# Shaping a minibinder for a TfoX N-terminal domain protein

The target is a TfoX N-terminal domain-containing protein from Actinomycetes.

Target sequence: MKMPKHTDEDKARFRDLVPEGPGVEVKPMFGSLGAFVNGNMFAGLFSPNIGVKLDPESLEELRGIEGSGPFGPAERPMGGYLSLPATFTDEQATAWVERAREYVATLPPKVKKPKPATKA

Starting minibinder, 80 residues: SDFYYFDYFDPNVAEIISQLTPLDYFYFNYDEFDNLVDVYFFAEDKNGDVYFVGVMRVKPSKVEEAKEEMKRRFEEKANQ

In silico complex, binder last:
């Protein structure tokens, strides 16, 4: 699957929705952006959609909101994620992104980061 | 038997694979409920357009093997 191209406007909005804090990073990934806490992704941009990783109870809550849907490549959507409804205000989206950060921050930090190719 | 629980390699990407360069990084999606990891593999063309190539679902201890296997499959298809 060819990944969609992400506009500077979509990227800027995504960065604005992600709370700053200890251990939080927004990184380029696959021509888009991902938000990470302690090395674990909790939100991502897959234009025009913003996806969030949530605990099972929060996933069921979000799934019940009209306009939510799968997140990631259509051939293999990312497990534990949902796309936020396009009708969400920035305030609503920020609240759900923060819930995702709080949940993912409770998970074990990634033991292995994507490795740089620095060995001889 | 295989070390993975699920695999996928996009057949449309395989058709254009000679035009693609595998990306050096992998995305990881940990599923704590199954204690499994999905390893996502990507590539790019000369224009910088990014393609989702495939995924391999493995136990966390097998992530490096999944990366090596996806690179091997990419190279194998590129030589066909």
């Amino acid at each position: 699957m060819k990944m969609p191209k992400h506009t500077d406007e979509d990227k800027a909005r995504f960065r604005d929705l992600v709370p700053e804090g200890p251990g939080v990073e927004v990184k380029p990934m696959f021509g888009s952006l991902g938000a990470f806490v302690n090395g674990n992704m909790f939100a991502g941009l897959f234009s025009p959609n913003i996806g969030v990783k949530l605990d099972p109870e929060s996933l069921e809550e979000l799934r019940g909101i009209e306009g939510s849907g799968p997140f990631g490549p259509a051939e293999r959507p990312m497990g534990g994620y949902l796309s936020l409804p396009a009708t969400f205000t920035d305030e609503q989206a920020t609240a759900w992104v923060e819930r995702a950060r709080e949940y993912v921050a409770t998970l074990p930090p990634k033991v292995k980061k994507p490795k740089p190719a620095t060995k001889a | 038997s295989d070390f993975y629980y699920f695999d996928y390699f996009d057949p449309n990407v395989a058709e254009i694979i000679s035009q693609l360069t595998p990306l050096d990084y992998f995305y990881f999606n940990y599923d704590e409920f199954d204690n499994l990891v999905d390893v996502y593999f990507f590539a790019e063309d000369k224009n910088g357009d990014v393609y989702f190539v495939g995924v391999m679902r493995v136990k966390p201890s097998k992530v490096e093997e999944a990366k090596e296997e996806m690179k091997r499959r990419f190279e194998e298809k590129a030589n066909q």

The site consists mostly of loops. It includes the target's N-terminal segment from Met1 to Lys5, a largely hydrophobic patch of Met29, Phe30, Met41, Met78 and Tyr81, and the positively charged Lys53, Arg76 and Lys110.

All structures and outcomes here are computed predictions, with no assay behind them. Each variant is made from, and compared with, the best design so far, called the incumbent.

## Strand 2 and the loop before it

Q: The binder's Tyr30, on strand 2, hydrogen-bonds through its backbone to the target's Lys53. What does Tyr30Trp do?

A: The calculation has no real preference, so the incumbent stays. Tryptophan only grazes Lys53, and some other contacts lapse, including the bond from binder Glu32 to target Tyr103. A larger ring appears tolerable here.

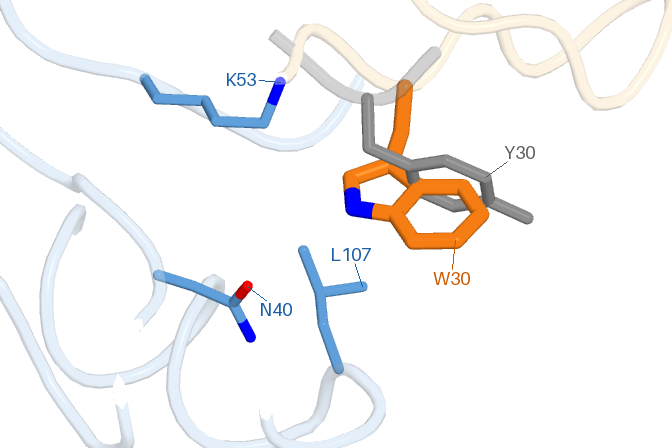
Tyr30Trp, with the old side chain in gray, the new in orange, and target residues Asn40, Lys53 and Leu107 in blue. These views use one predicted model apiece and draw its polar contacts as dashes; only those that persist from model to model count as bonds in the text.

Q: In the preceding loop, binder Tyr25 rests against target Phe30. What happens when Tyr25Phe removes its hydroxyl?

A: The variant comes out about level and is not kept. Phe25 only brushes Phe30, and binder Asn29, Glu32 and Phe33 lose contacts, apparently at little cost.

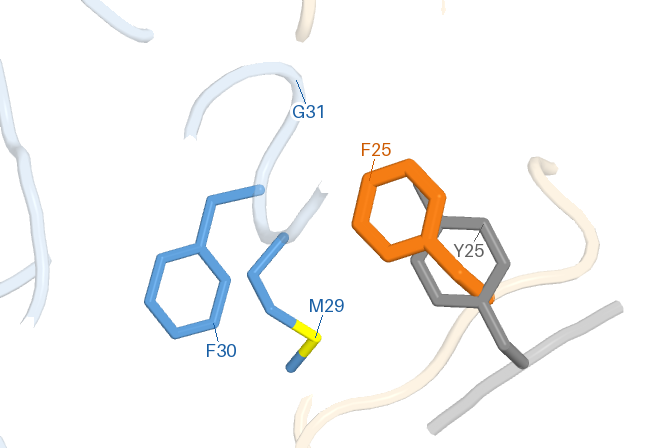
Tyr25Phe beside target Met29, Phe30 and Gly31.

Q: Binder Asn29 hydrogen-bonds to the target's Lys53 and Gly79 backbone and touches Tyr81. Binder Val50, on strand 4, lies against target Met3 and pairs with its backbone. How does Asn29Glu + Val50Ala fare?

A: It is neither favored nor disfavored, and the incumbent stands. Glu29 trades the asparagine's contacts for one with target Met78, while Ala50 keeps Met3 and also meets Phe30. The backbone pairing probably survives because it needs no particular side chain.

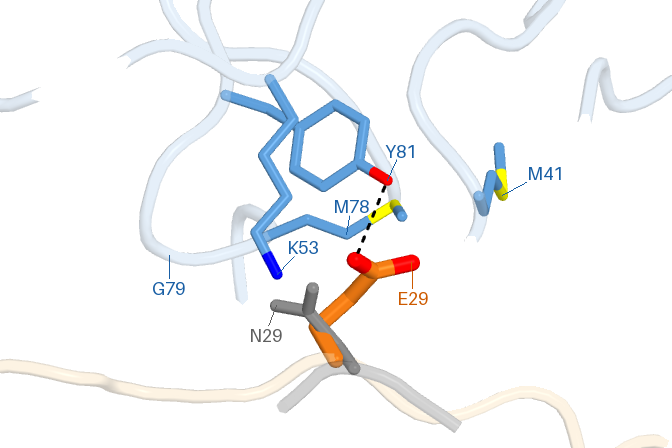
Asn29Glu among target Lys53, Met78, Gly79 and Tyr81.

## Aromatic residues across the sheet

Q: On strand 3, binder Tyr40 lies against target Arg76 and Met78 and hydrogen-bonds to the Arg76 backbone, while binder Tyr25 touches target Phe30. What comes of Tyr25Ile + Tyr40Ala?

A: The calculation disfavors the pair and finds no reliable binding arrangement. Alanine probably leaves a gap where the ring was, although the isoleucine may share responsibility.

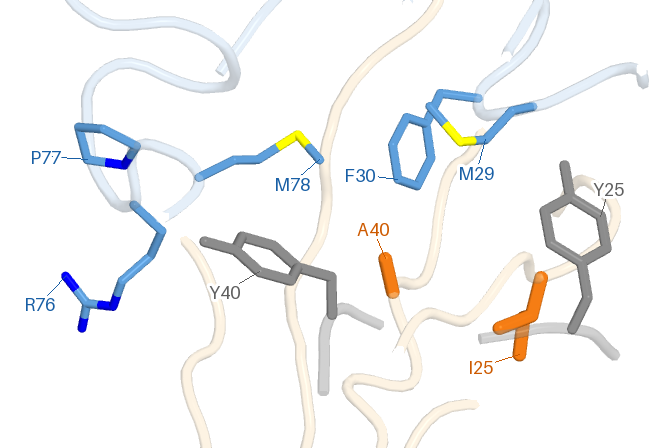
Tyr25Ile + Tyr40Ala near target Phe30, Arg76 and Met78.

Q: Binder Phe52, on strand 4, pairs backbones with target Met1 and contacts Met1, Pro73 and Arg76. How does Phe52Ile, another hydrophobic residue, compare?

A: It is disfavored, and the binder's placement becomes uncertain. A branched side chain may be unable to cover proline and arginine as a flat ring does.

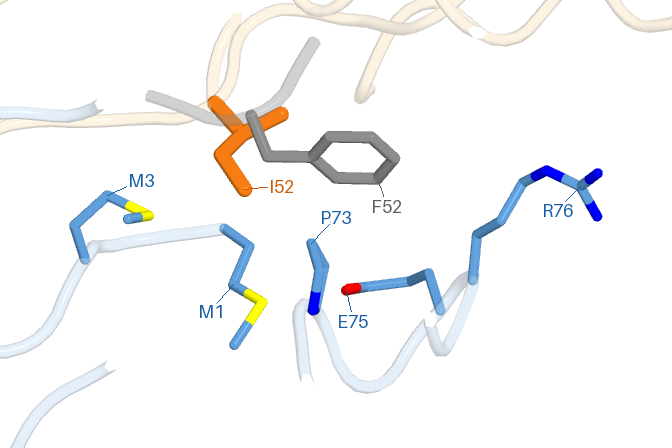
Phe52Ile with target Met1, Pro73 and Arg76.

Q: Binder Phe28, on strand 2, makes a backbone hydrogen bond to target Lys110. What is the effect of Phe28Lys?

A: The calculation favors it, and it becomes the incumbent. Lys28 has no lasting contact with the target. Elsewhere, binder Asp38 gains a salt bridge to target Arg76 as binder Phe52 loses touch with that residue. These contacts do not clearly explain the gain.

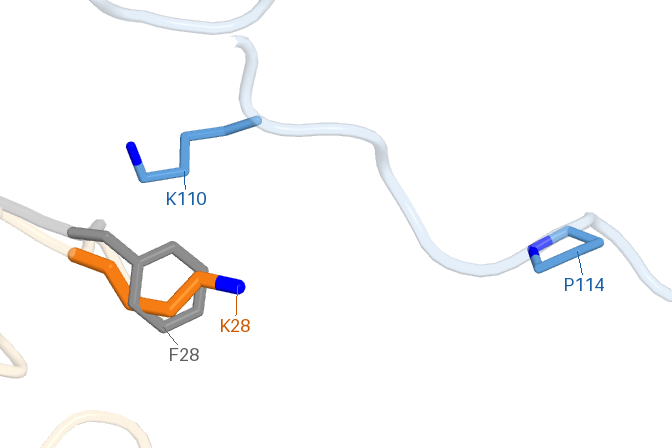
Phe28Lys near target Lys110 and Pro114.

## Around the target's N-terminus and Arg76

Q: Binder Tyr51, on strand 4, lies along target Lys2. What follows when Tyr51Glu offers that lysine an opposite charge?

A: This change is strongly disfavored, leaving no dependable model of the complex. The ring probably covers the lysine's hydrocarbon stem, a role that a carboxylate fills poorly.

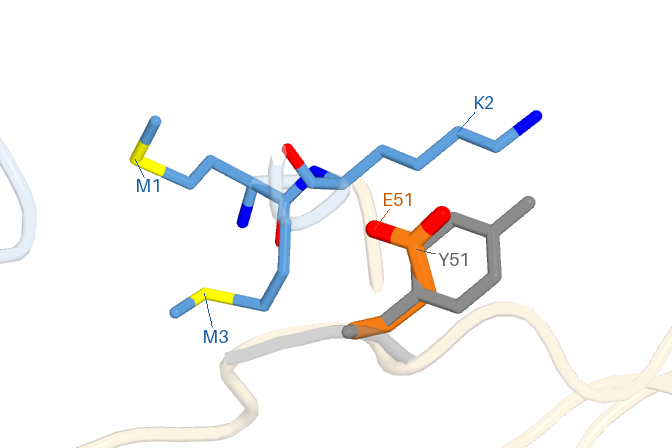
Tyr51Glu laid onto the incumbent's pose, beside target Met1, Lys2 and Met3.

Q: Binder Tyr30 now touches target Lys110 besides bonding to Lys53, and binder Asp38, on strand 3, forms a salt bridge with target Arg76. What about Tyr30Ser + Asp38Glu?

A: The calculation disfavors it heavily and cannot place the binder with confidence. Losing the ring at 30 or lengthening the acid at 38 could be responsible, and this variant cannot separate the two.

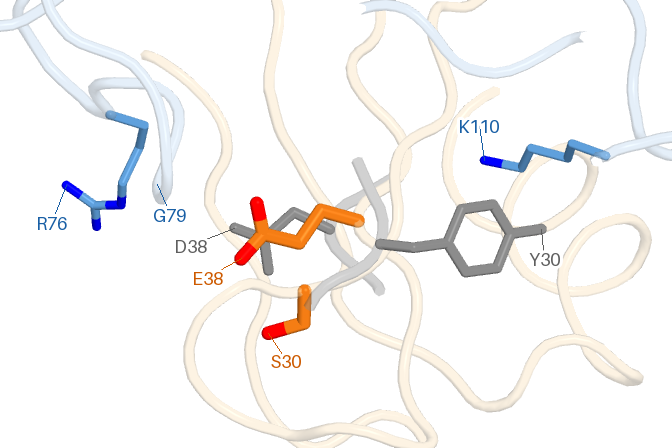
Tyr30Ser + Asp38Glu with target Arg76, Gly79 and Lys110.

Q: Binder Arg57, on strand 4, sits near the like charge of target Arg76, while Glu64, on helix 2, has no regular target partner. Where does Arg57Glu + Glu64Gln land?

A: It roughly ties with the incumbent and is not carried forward. Glu57 forms a salt bridge with Arg76, and Gln64 stays out of contact. Exposed charge pairs compete with water, which may be why this one earns so little.

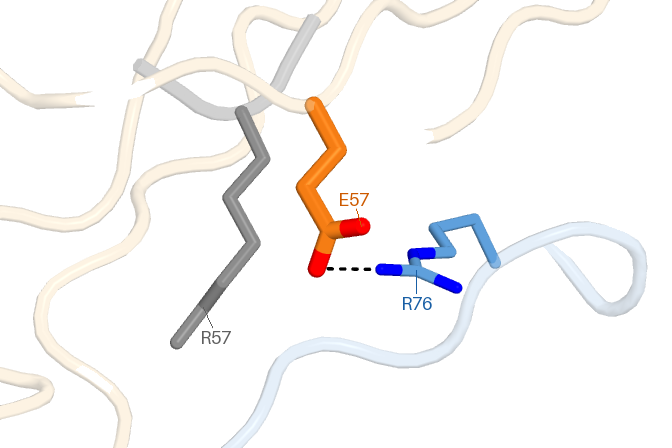
Arg57Glu beside target Arg76.

Q: Binder Phe52 still pairs with the target's Met1 backbone and covers Pro73, with Arg76 nearby. How does Phe52Asp do?

A: It is disfavored by a wide margin, and no trustworthy pose emerges. As with isoleucine, the missing ring is a likely cause, perhaps compounded by placing a charge against proline.

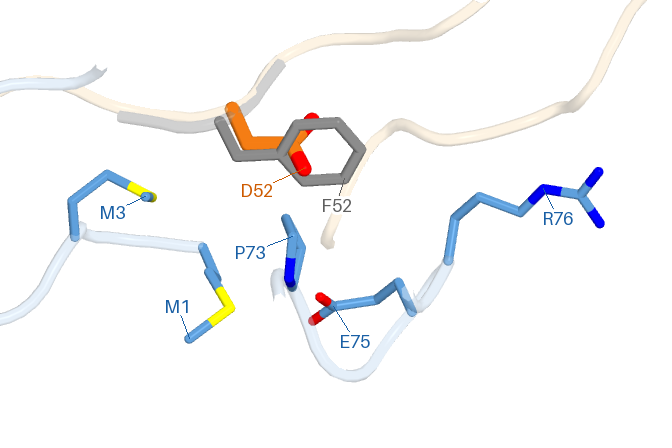
Phe52Asp laid onto the incumbent's pose, near target Met1, Pro73 and Arg76.

## Facing the target's Lys53 and Met78

Q: Binder Asn29 hydrogen-bonds to the target's Lys53 and Gly79 backbone. What does Asn29Glu do alone?

A: The calculation disfavors it. Glu29 makes a salt bridge with Lys53 and touches Met78, Gly79 and Tyr81, but the Gly79 hydrogen bond goes, as do binder Tyr30's contacts with target Lys53 and Lys110. An amide can donate a hydrogen bond where a carboxylate cannot, which may matter here. The earlier tie had Ala50 and Phe28 in the binder, so the cost seems to depend on context.

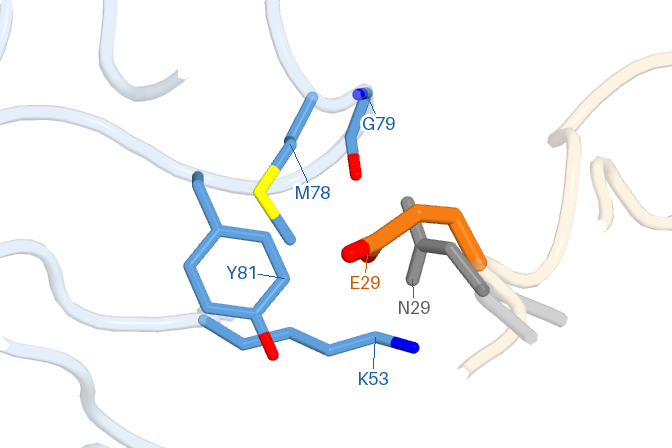
Asn29Glu with target Lys53, Met78, Gly79 and Tyr81.

Q: Binder Tyr40 contacts target Pro73, Arg76 and Met78 and bonds to the backbones of Arg76 and Pro77. Its strand neighbor Phe42 meets target Met3 and Phe30. What results from Tyr40Trp + Phe42Asn?

A: The pair is strongly disfavored, with no settled binding geometry. Tryptophan is bulkier and lacks the hydroxyl, while asparagine gives up hydrophobic surface. Either could account for the drop.

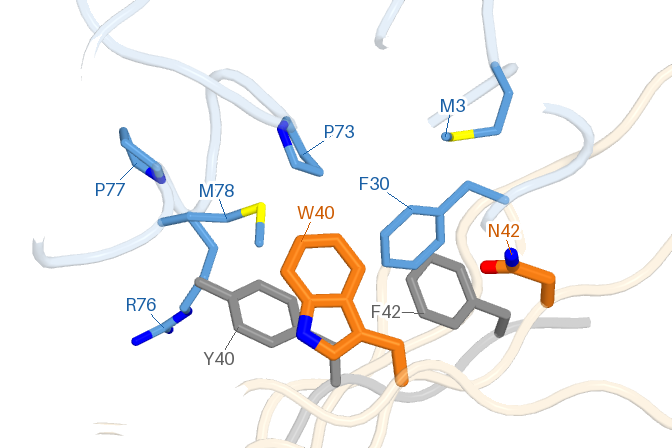
Tyr40Trp + Phe42Asn among target Met3, Phe30, Arg76 and Met78.

Q: Binder Val58, on strand 4, has no persistent target contact, whereas Asn29 bonds to target Lys53 and Gly79. How does Asn29Glu + Val58Ala compare?

A: This variant is disfavored by the calculation. Glu29 again bridges to Lys53 and touches Tyr81, while binder Asp38 loses its salt bridge to target Arg76. The result resembles Asn29Glu alone, suggesting that alanine at 58 does little to offset it.

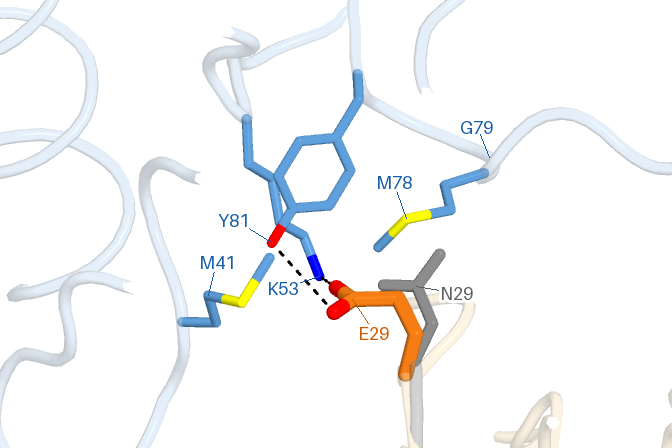
Asn29Glu near target Met41, Lys53, Gly79 and Tyr81.

## Strands 2 and 4

Q: Binder Lys28 sits near target Lys110 without holding on to anything in the target. What happens when Lys28Glu reverses its charge?

A: The calculation strongly favors this variant, making it the new incumbent. Glu28 lies against Lys110 and forms a salt bridge with it. Binder Tyr27 also settles against target Tyr81, and binder Phe52 regains target Arg76. Turning a possible repulsion into an attraction is the likely reason.

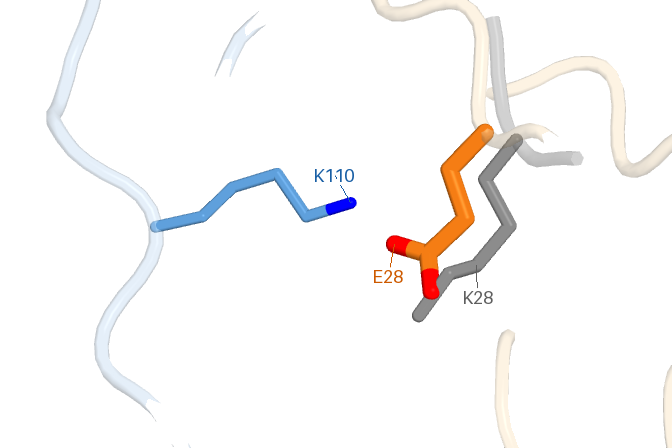
Lys28Glu beside target Lys110.

Q: Binder Phe52 now touches target Pro73 and Arg76 and keeps its backbone bond to Met1. What does Phe52Arg bring?

A: It is heavily disfavored, and the binder's position is left in doubt. Arginine may repel Arg76, but hydrophobic, acidic and basic replacements have all lost ground, which points to the ring itself.

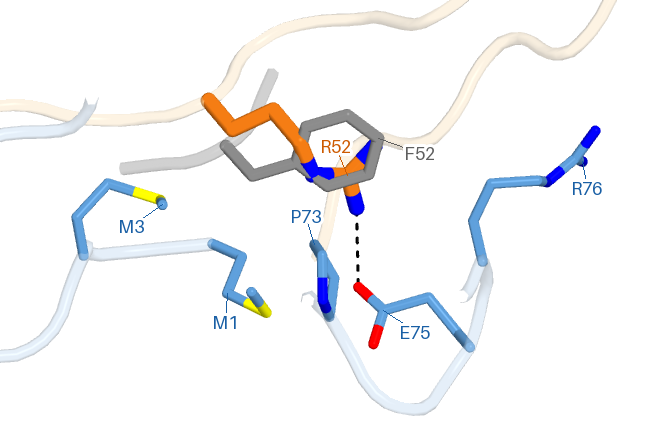
Phe52Arg with target Met1, Pro73, Glu75 and Arg76.

## The methionine-rich patch

Q: Binder Tyr27, on strand 2, nestles among target Met29, Phe30, Met41, Met78 and Tyr81, hydrogen-bonding to the last. Binder Phe6, on strand 1, leans on target Arg76. How does Phe6Asp + Tyr27Phe fare?

A: The pair is favored and takes over as the incumbent. Phe27 keeps the methionines and Tyr81, though it loses Phe30 and the hydrogen bond. Asp6 only skims Arg76, and binder Tyr30 picks up target Pro108. A less polar ring may suit the patch, or an acid may suit the arginine's surroundings, but neither change is tested alone.

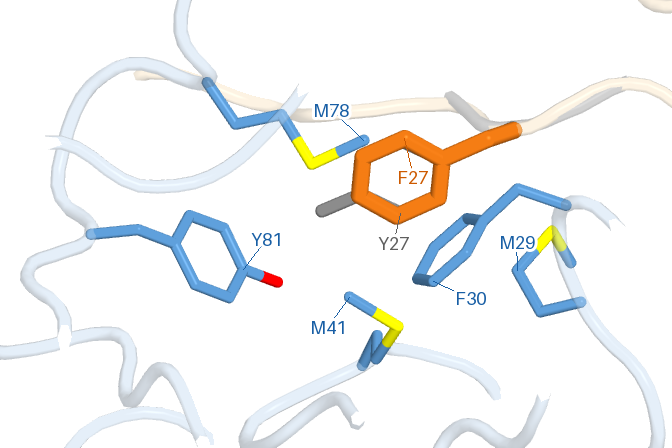
Tyr27Phe among target Met29, Phe30, Met41, Met78 and Tyr81.

Q: With binder Phe27 against the target's methionines and Tyr81, and Glu28 paired with target Lys110, what does Phe27Gln + Glu28Asp do?

A: The calculation disfavors it sharply, and the binder shifts. Gln27 bonds through its backbone to Lys110, while Asp28 turns to target Lys53 and Tyr81. Binder Phe26 moves onto target Met29, Phe30 and Phe36 as binder Tyr25 loses its hold nearby. Removing the ring from the patch plausibly drives the shift, though the shorter acid may contribute.

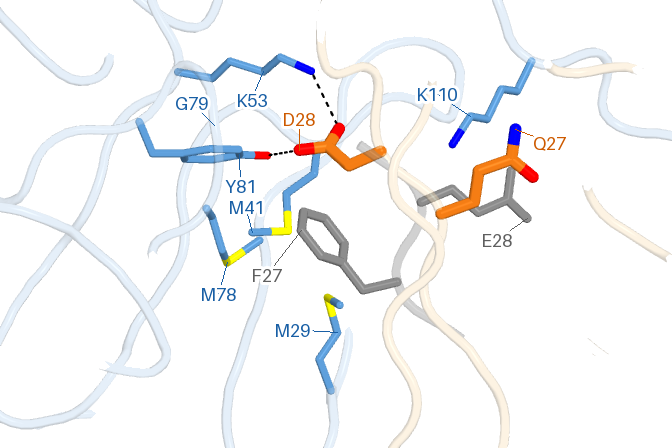
Phe27Gln + Glu28Asp with target Met29, Lys53, Met78, Tyr81 and Lys110.

## The whole interface

The best design overall carries Phe6Asp + Tyr27Phe + Phe28Glu. The calculation strongly favors it over the starting design and predicts its interface with confidence.

Final sequence: SDFYYDDYFDPNVAEIISQLTPLDYFFENYDEFDNLVDVYFFAEDKNGDVYFVGVMRVKPSKVEEAKEEMKRRFEEKANQ

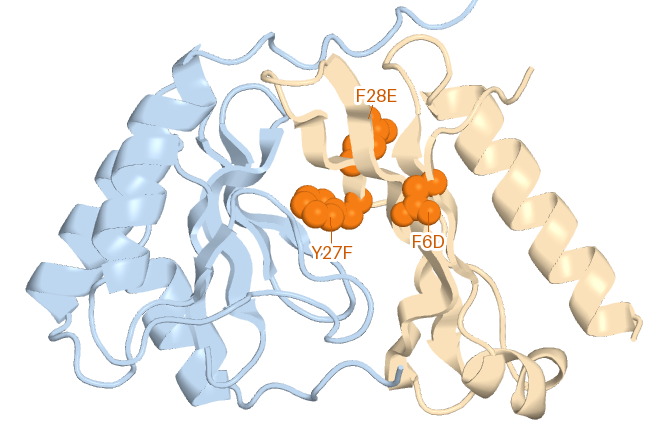
The final complex, with the target in pale blue, the binder in pale orange, and side chains that differ from the start as orange spheres.

The predictions favor a binder that lays aromatic side chains across this target's methionines, prolines and long basic residues. The clearest cases are binder Phe52, against target Pro73 and Arg76, and binder Tyr51, along target Lys2. Paired changes also suggest keeping Phe27 in the methionine-rich patch, Tyr40 against the target's Arg76 loop, Phe42 by target Met3 and Phe30, and a ring at binder position 30.

Among polar contacts, the strongest preference is for glutamate at binder position 28, facing target Lys110. Asparagine is the safer choice at 29, where it bonds to target Lys53 and Gly79. In the final model, binder Val50 and Phe52 also pair backbones with the target's N-terminal segment, and binder Asp49, never varied, bridges to target Lys2 and Lys5.

The predictions argue against trading interface rings for small or polar residues, and against adding an acid merely because a positive charge lies close. A new salt bridge accompanies a large predicted gain at binder position 28, no real change at 57 and a loss at 29, so each charge is best judged together with the contacts it displaces.